A nanobody against a TRM5/TYW2-type methyltransferase

The target is a SAM-dependent methyltransferase TRM5/TYW2-type domain-containing protein, possibly just one domain of it: MYKKMNNQKKTKSYKDSIKIPQNLKKELPTSFDVIGDVLLIKLKDDMINYKKEIAQALLKNHKNVKTVCLIHPVSGELRIRKIEIIGGEKVTETIHKEYGLKFLVDVKKAYFSTRLANERKKITELVKNNEIVVDMFTGVAPFPIMIAKYAKPKIIYAFDKNKNAIKYAKENIKINNVLDKIELICTDALNIPQYLKERNMKVDRVIMNLPFSILKF

The starting binder is a nanobody: QVQLVESGGGLVQAGGSLRLSCAASGLTISSYNMGWFRQAPGKEREFVAAISVNGITGYADSVKGRFTISRDNSKNTQYLQMNSLKPEDTAVYYCAAFPLLVSMTSGVLGYWGQGTQVTVSS

Modelled complex:
């Protein structure tokens, strides 16, 4: 017997099984991010007390997910996200697949956004043959890896000051077989102009996925 | 071809509120770091607020707790909600878009709107 299924309703089905007051069910989130097998969700303050019930329902409704995490907003000039495991396995390291690529990341230790998948593809299509590309805030190297795999750059210089992110970037370059196209440099973005000047490099393209502390320029 | 058009500026009494809008054409705002800057007479242009491609927001210290940046990707429009306005907030407010990819041959580092005047009277 075939039941008609609508993919647009999957996130709402987890709401049906949660044991919380009916007046609060309307405040449950309708969307969340999934990175590999880790689900990340934001909750309103009045929903925090139900985080464990919400996590259990999400795990039951999403069989591909092993870990559910709550994102806490923190105050400050640039919001630094705090990630709390609220259900499932106590592992936040995962592999995310995107356009035939694999990205190893620990969501607690390094930044990665699935929301940028289309932008990575669009930017890759704009890179011309033999261009020298700089990625100023590479993270785990999703932009350089996609460009190296699907475009024909001369070389990509990828920078990040986060030592953990560079560690994952090195692994991701190996995983995706793009070792000969990307040079990783662990340094503050403020040092990039000097680094390039010392090597007399003529850069064709710069990727500027800026953290907010830099927007003061 | 790229155009950022601000609206919602005007004259308001101290303690009041305004909502600025920035409608974009020729670019998709979800692909850009979007921001608001302001320039008072005789002063340098200063950062007010930004929302990154990933939706992370940031604010200048002088506006924290009073201003809120947001965006509606379906309308290709970003907003600046300005509450508890002070005379010091009087300025021309500019919408800005900063691309993720900069071509060094074109020299385009960002796109700017024409600005909208906000005047806060006591």
């Amino acid at each position: 017997m075939y039941k008609k299924m609508n993919n647009q309703k999957k996130t709402k089905s987890y709401k049906d099984s949660i044991k919380i007051p009916q007046n609060l069910k309307k405040e449950l989130p309708t969307s969340f991010d999934v990175i590999g097998d880790v689900l990340l969700i934001k909750l309103k303050d009045d929903m925090i007390n139900y985080k464990k019930e919400i996590a259990q329902a999400l795990l039951k409704n999403h069989k591909n997910v092993k870990t559910v995490c709550l994102i806490h907003p923190v105050s400050g000039e640039l919001r630094i996200r705090k990630i709390e495991i609220i259900g499932g396995e106590k592992v936040t390291e995962t592999i995310h697949k995107e356009y035939g690529l694999k990205f190893l990341v620990d969501v607690k230790k390094a930044y990665f956004s699935t929301r940028l998948a289309n932008e990575r593809k669009k930017i890759t299509e704009l890179v011309k043959n033999n261009e020298i590309v700089v990625d100023m805030f590479t993270g785990v190297a999703p932009f350089p890896i996609m460009i190296a795999k699907y475009a024909k750059p001369k070389i990509i210089y990828a920078f990040d000051k986060n030592k953990n992110a560079i560690k994952y970037a090195k692994e991701n370059i190996k995983i995706n077989n793009v070792l000969d196209k990307i040079e990783l440099i662990c340094t503050d973005a403020l040092n990039i102009p000097q680094y390039l000047k010392e090597r007399n490099m003529k850069v064709d393209r710069v990727i500027m996925n800026l953290p907010f502390s830099i927007l003061k320029f | 071809q790229v155009q950022l058009v601000e609206s919602g500026g005007g004259l308001v009494q101290a303690g009041g509120s305004l909502r600025l809008s920035c409608a974009a054409s020729g670019l998709t705002i979800s692909s850009y770091n979007m921001g608001w800057f302001r320039q008072a007479p005789g002063k340098e242009r200063e950062f007010v607020a930004a929302i990154s491609v990933n939706g992370i927001t940031g604010y200048a210290d002088s506006v924290k707790g009073r201003f809120t940046i947001s965006r509606d990707n379906s309308k290709n429009t970003q907003y600046l909600q300005m509450n508890s306005l002070k005379p010091e907030d009087t300025a021309v407010y500019y919408c800005a878009a900063f691309p993720l990819l900069v071509s060094m041959t074109s020299g385009v580092l960002g796109y700017w709107g024409q600005g909208t005047q906000v005047t806060v009277s006591s």

Residues are numbered sequentially along each chain, without an antibody numbering scheme. All complexes here are computed models, and all outcomes are predictions drawn from them rather than measurements.

The nanobody's CDR3 runs along target residues 203 to 209, forming backbone hydrogen bonds through its Leu100, Val102 and Met104. In CDR2, Val53 and Asn54 meet target Leu116 and Tyr111, while Ala50 and Ile56 rest on target Phe212. Each step modifies the incumbent, the best design so far.

Step 1. N54D + S103D gives a large predicted gain and becomes the incumbent. In CDR2, Asp54 keeps the hydrogen bond to target Tyr111 and now packs against Ser113 and Leu116 in the same loop. CDR3 position 103 only grazes target Asp204 and Arg205, before and after. The contacts point to Asp54, but neither substitution is tested alone.

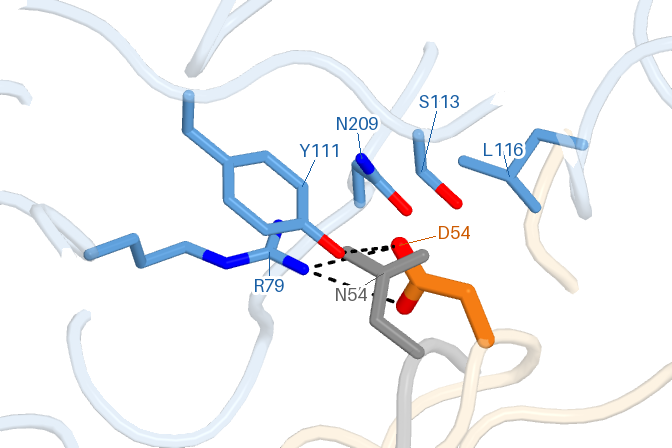
N54D near target Tyr111, Ser113 and Leu116, with the old side chain gray, the new one orange and target residues blue. These views use one predicted model apiece and draw its polar contacts as dashes; the text goes by what most predictions agree on, which may be fewer bonds.

Step 2. G58F + V102I is predicted to be neutral, so the incumbent stays. In CDR2, Gly58 only brushes target Phe212, whereas the phenylalanine reaches target Pro211. In CDR3, isoleucine preserves valine's backbone bond to target Val206 and its contact with Met208, as suits a conservative substitution.

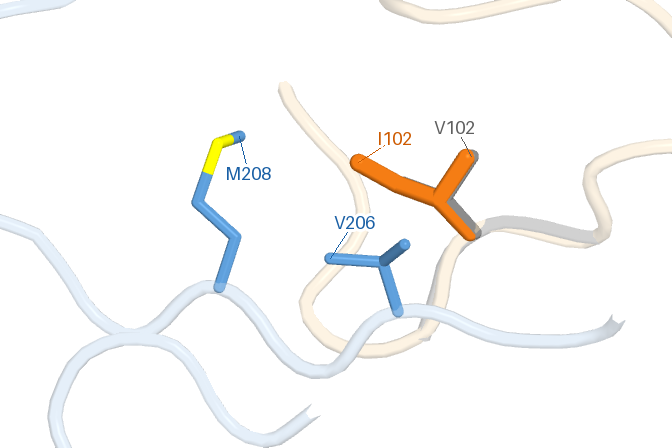
V102I beside target Val206 and Met208.

Step 3. F98L + L100A brings a large predicted loss. Both shrink CDR3 side chains: position 98 lets go of target Leu215, and position 100 gives up target Glu119, Ile123 and Asn209. The pose shifts, bringing binder Asp54 near the like-charged target Asp33. Lost packing probably contributes.

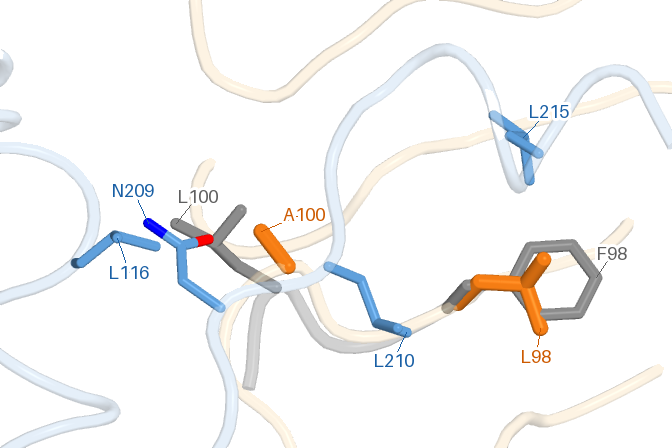
F98L + L100A near target Asn209, Leu210 and Leu215, with the old binder laid onto the new pose.

Step 4. L101A + M104L leaves predicted binding about the same and is not kept. The nanobody adopts a different pose. CDR3 position 101 trades target Ile123, Leu126 and Arg205 for Leu116 and Phe143, while position 104 moves its backbone bond from target Asp204 to Val206. The new contacts may compensate for those lost.

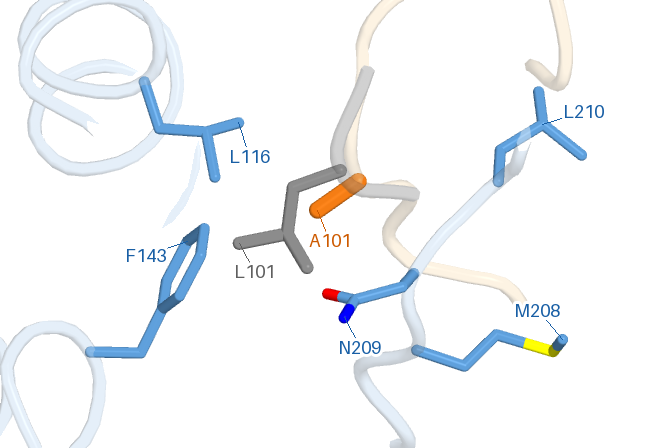
L101A near target Leu116 and Phe143, with the old binder laid onto the new pose.

Step 5. V102W + M104Q is predicted to be deleterious. Both backbone bonds survive, but polar Gln104 loses methionine's packing against target Val203, Asp204 and Val206, and bulky Trp102 leans on target Val206 instead of Met208. Either change could spoil the fit along this strand.

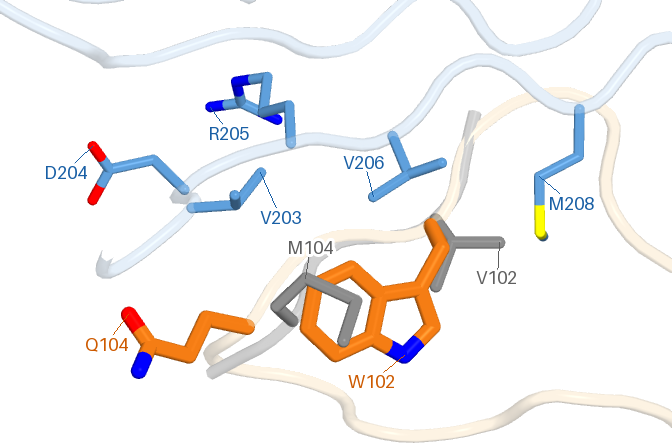
V102W + M104Q along target Val203 to Val206 and Met208.

Step 6. N33F yields a predicted gain and is carried forward. The CDR1 asparagine bonds to the backbone of target Met208 and touches Pro211; phenylalanine instead settles against target Leu210, Phe212 and Leu215. Covering this hydrophobic patch apparently outweighs losing both the hydrogen bond and binder Phe98's contact with Leu215.

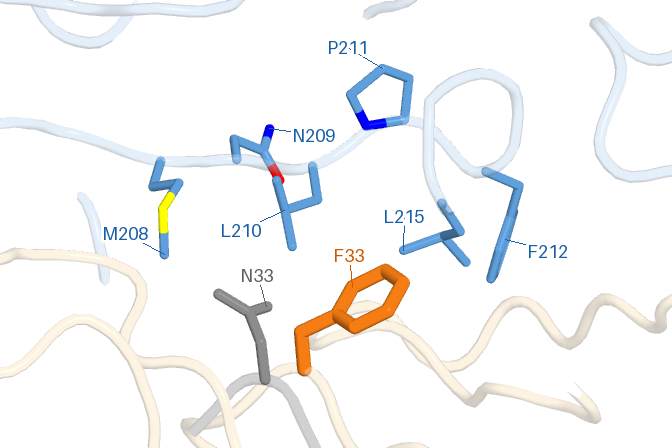
N33F among target Leu210, Phe212 and Leu215.

Step 7. For T105K the prediction is neutral, and threonine stays. Neither side chain at this CDR3 position makes lasting contact with the target, which probably explains the indifference.

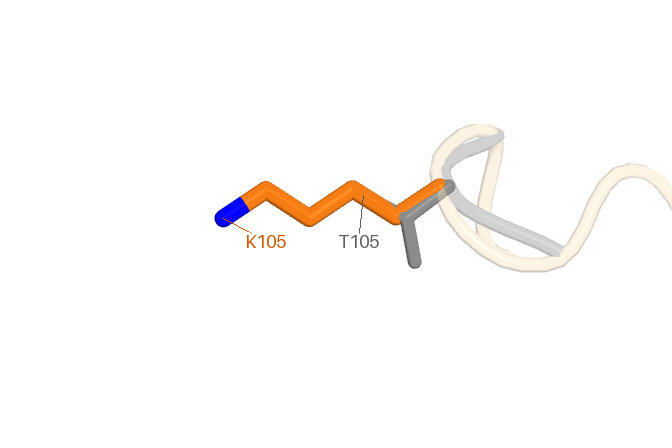
T105K, with no target residue near enough to draw.

Step 8. S52A makes no appreciable predicted difference and is set aside. Serine and alanine both lie against target Phe212, suggesting that this CDR2 contact does not need the hydroxyl.

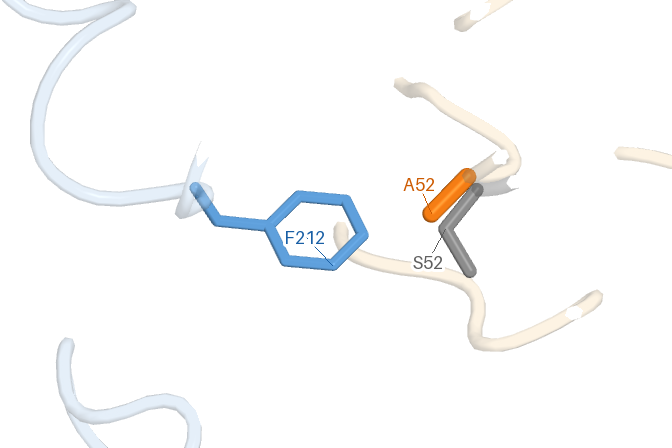
S52A beside target Phe212.

Step 9. D54Y is predicted to be strongly deleterious. Tyrosine still touches target Ser113 and Leu116 but loses aspartate's hydrogen bonds to Tyr111 and Ser113. Binder Ser31 also loses its bond to target Glu119, and binder Val53 leaves Leu116. The ring may be too large for this loop.

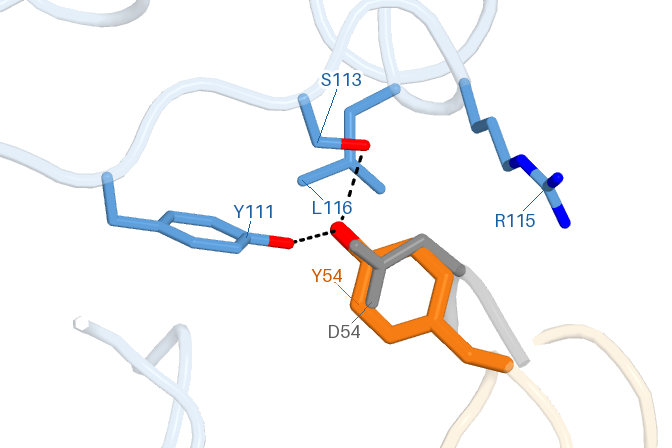
D54Y near target Tyr111, Ser113 and Leu116.

Step 10. L101D + V102I causes a large predicted loss. Asp101 forms a salt bridge with target Arg205 but gives up Leu126; the pose shifts, and binder Leu100 leaves target Phe143. Ile102 keeps valine's contacts and is tolerated in step 2, so the likelier cause is placing a charge against the hydrophobic face of a target helix.

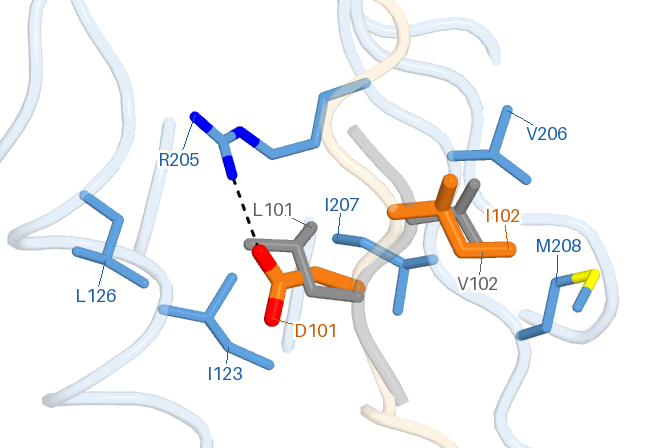
L101D + V102I near target Ile123, Leu126, Arg205 and Met208.

Step 11. With D54M, the predicted loss is large. Methionine packs against target Tyr111, Ser113 and Leu116 without replacing the hydrogen bonds, and binder Ser31 and Val53 lose the same contacts as in step 9. A flexible chain thus fails as a ring does, suggesting a need for a short polar group.

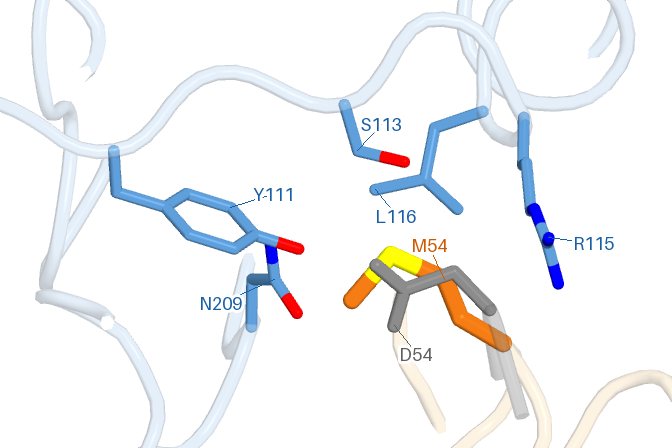
D54M beside target Tyr111, Ser113 and Leu116.

Step 12. G58I is predicted to be deleterious. Isoleucine presses on target Phe212, which glycine hardly reaches, but binder Ala50 loses its own contact with that ring. The added bulk seems to displace existing packing.

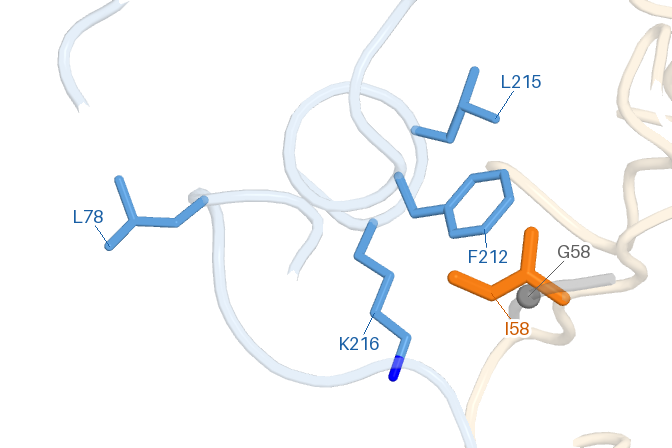
G58I near target Leu78 and Phe212.

Step 13. I56D + Y59W is predicted to be beneficial and becomes the incumbent. In CDR2, Asp56 stays against target Phe212 and adds a salt bridge to target Lys42. Trp59 makes a backbone hydrogen bond with target Lys216, where tyrosine has no stable contact. Either may supply the gain, which comes despite binder Asp54 losing its bond to target Ser113.

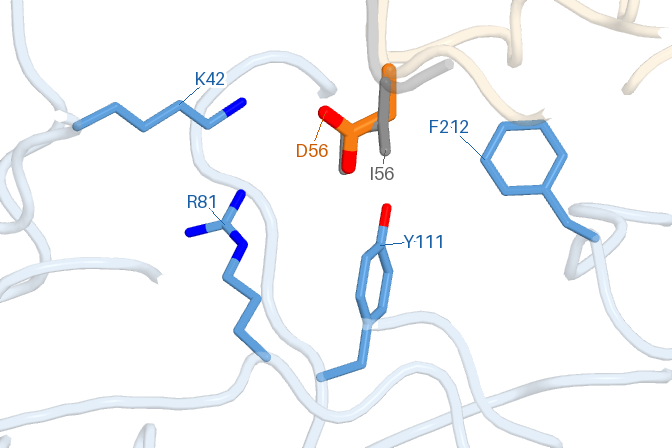
I56D near target Lys42 and Phe212.

Step 14. L100A alone produces a large predicted loss. Alanine cannot reproduce leucine's packing against target Glu119, Ile123, Phe143 and Asn209, and its backbone bond moves from target Met208 to Leu210. A new salt bridge between binder Asp103 and target Arg205 does not compensate. This substitution could therefore account for much of step 3.

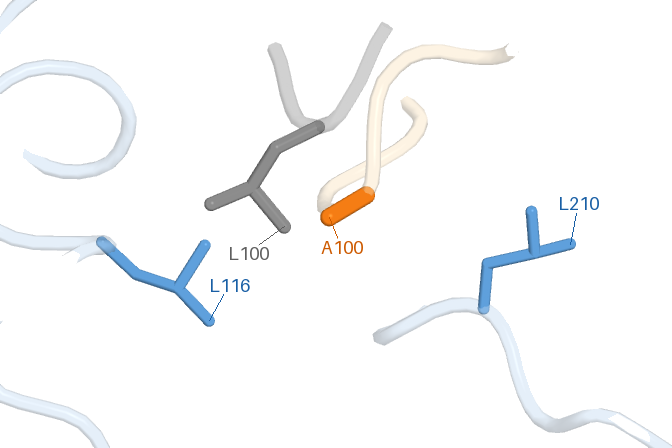
L100A near target Leu116 and Leu210, with the old binder laid onto the new pose.

Step 15. G58L gives a predicted loss. Like isoleucine, leucine gains contact with target Phe212 while binder Ala50 loses it. Phenylalanine, tolerated in step 2, meets target Pro211 instead, so where the bulk lands may matter more than its size.

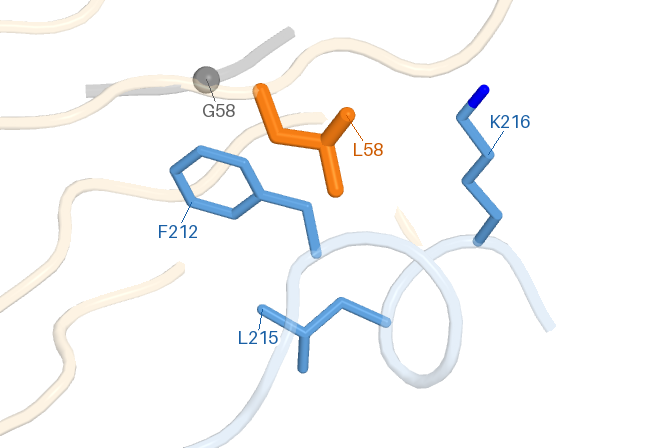
G58L beside target Phe212, Leu215 and Lys216.

Step 16. V102K + D103H is predicted to be strongly deleterious. Lys102 keeps the backbone bond to target Val206 and touches Met208, while His103 packs more closely than aspartate against target Arg205. These contacts do not explain the loss, although making CDR3 more positive near that arginine may contribute.

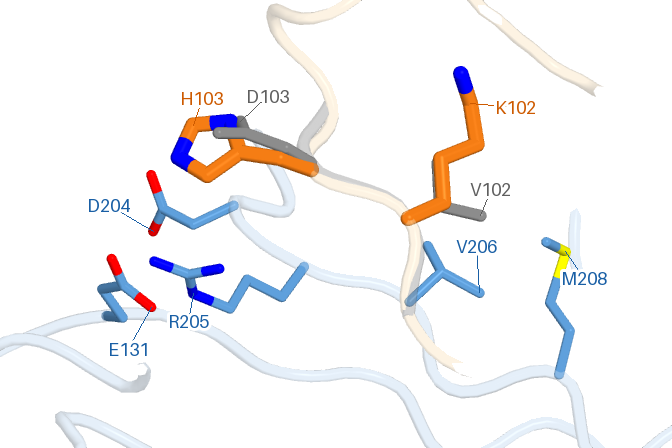
V102K + D103H near target Arg205, Val206 and Met208.

Step 17. D54N + F98Y results in a predicted loss. Asn54 bonds to target Tyr111 and now also Ser113, and Tyr98 adds target Met208 to its contact with Leu210, so the contacts offer no clear cause. A preference for negative charge at position 54 would agree with step 1, but the tyrosine could also be responsible.

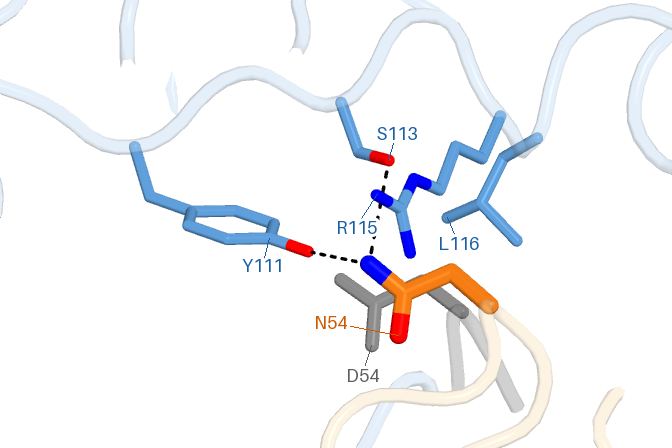
D54N near target Tyr111, Ser113 and Arg115.

The best design is the incumbent from step 13, carrying N33F + N54D + I56D + Y59W + S103D. It shows a large predicted gain over the start, and its interface is modelled with confidence.

Its sequence is: QVQLVESGGGLVQAGGSLRLSCAASGLTISSYFMGWFRQAPGKEREFVAAISVDGDTGWADSVKGRFTISRDNSKNTQYLQMNSLKPEDTAVYYCAAFPLLVDMTSGVLGYWGQGTQVTVSS

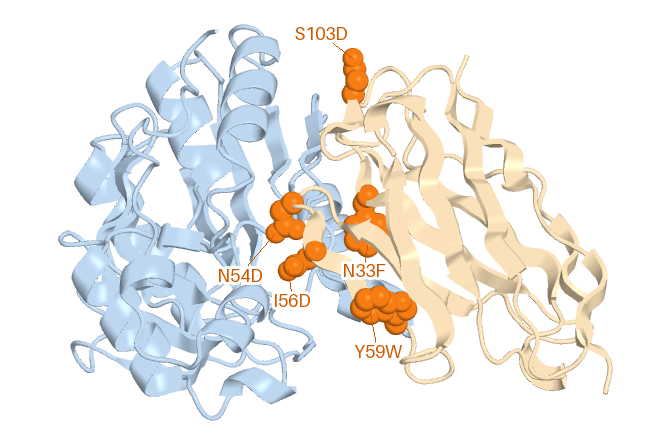
The final complex, with the target pale blue, the binder pale orange and side chains that differ from the start as orange spheres.

Against this target, the predictions favor a CDR3 that pairs its backbone with the target strand and offers aliphatic side chains: Leu100 most clearly, supported by Leu101, Val102 and Met104. They also favor phenylalanine at binder position 33, over target Leu210, Phe212 and Leu215, and a short hydrogen-bonding residue at 54, probably best aspartate, beside target Tyr111. Binder Asp56, facing target Lys42, is favored together with Trp59.

The predictions disfavor trimming Leu100, large hydrophobic residues at 54 and branched aliphatic ones at 58. Charges at 101 or 102 also look costly, though that evidence comes from paired substitutions.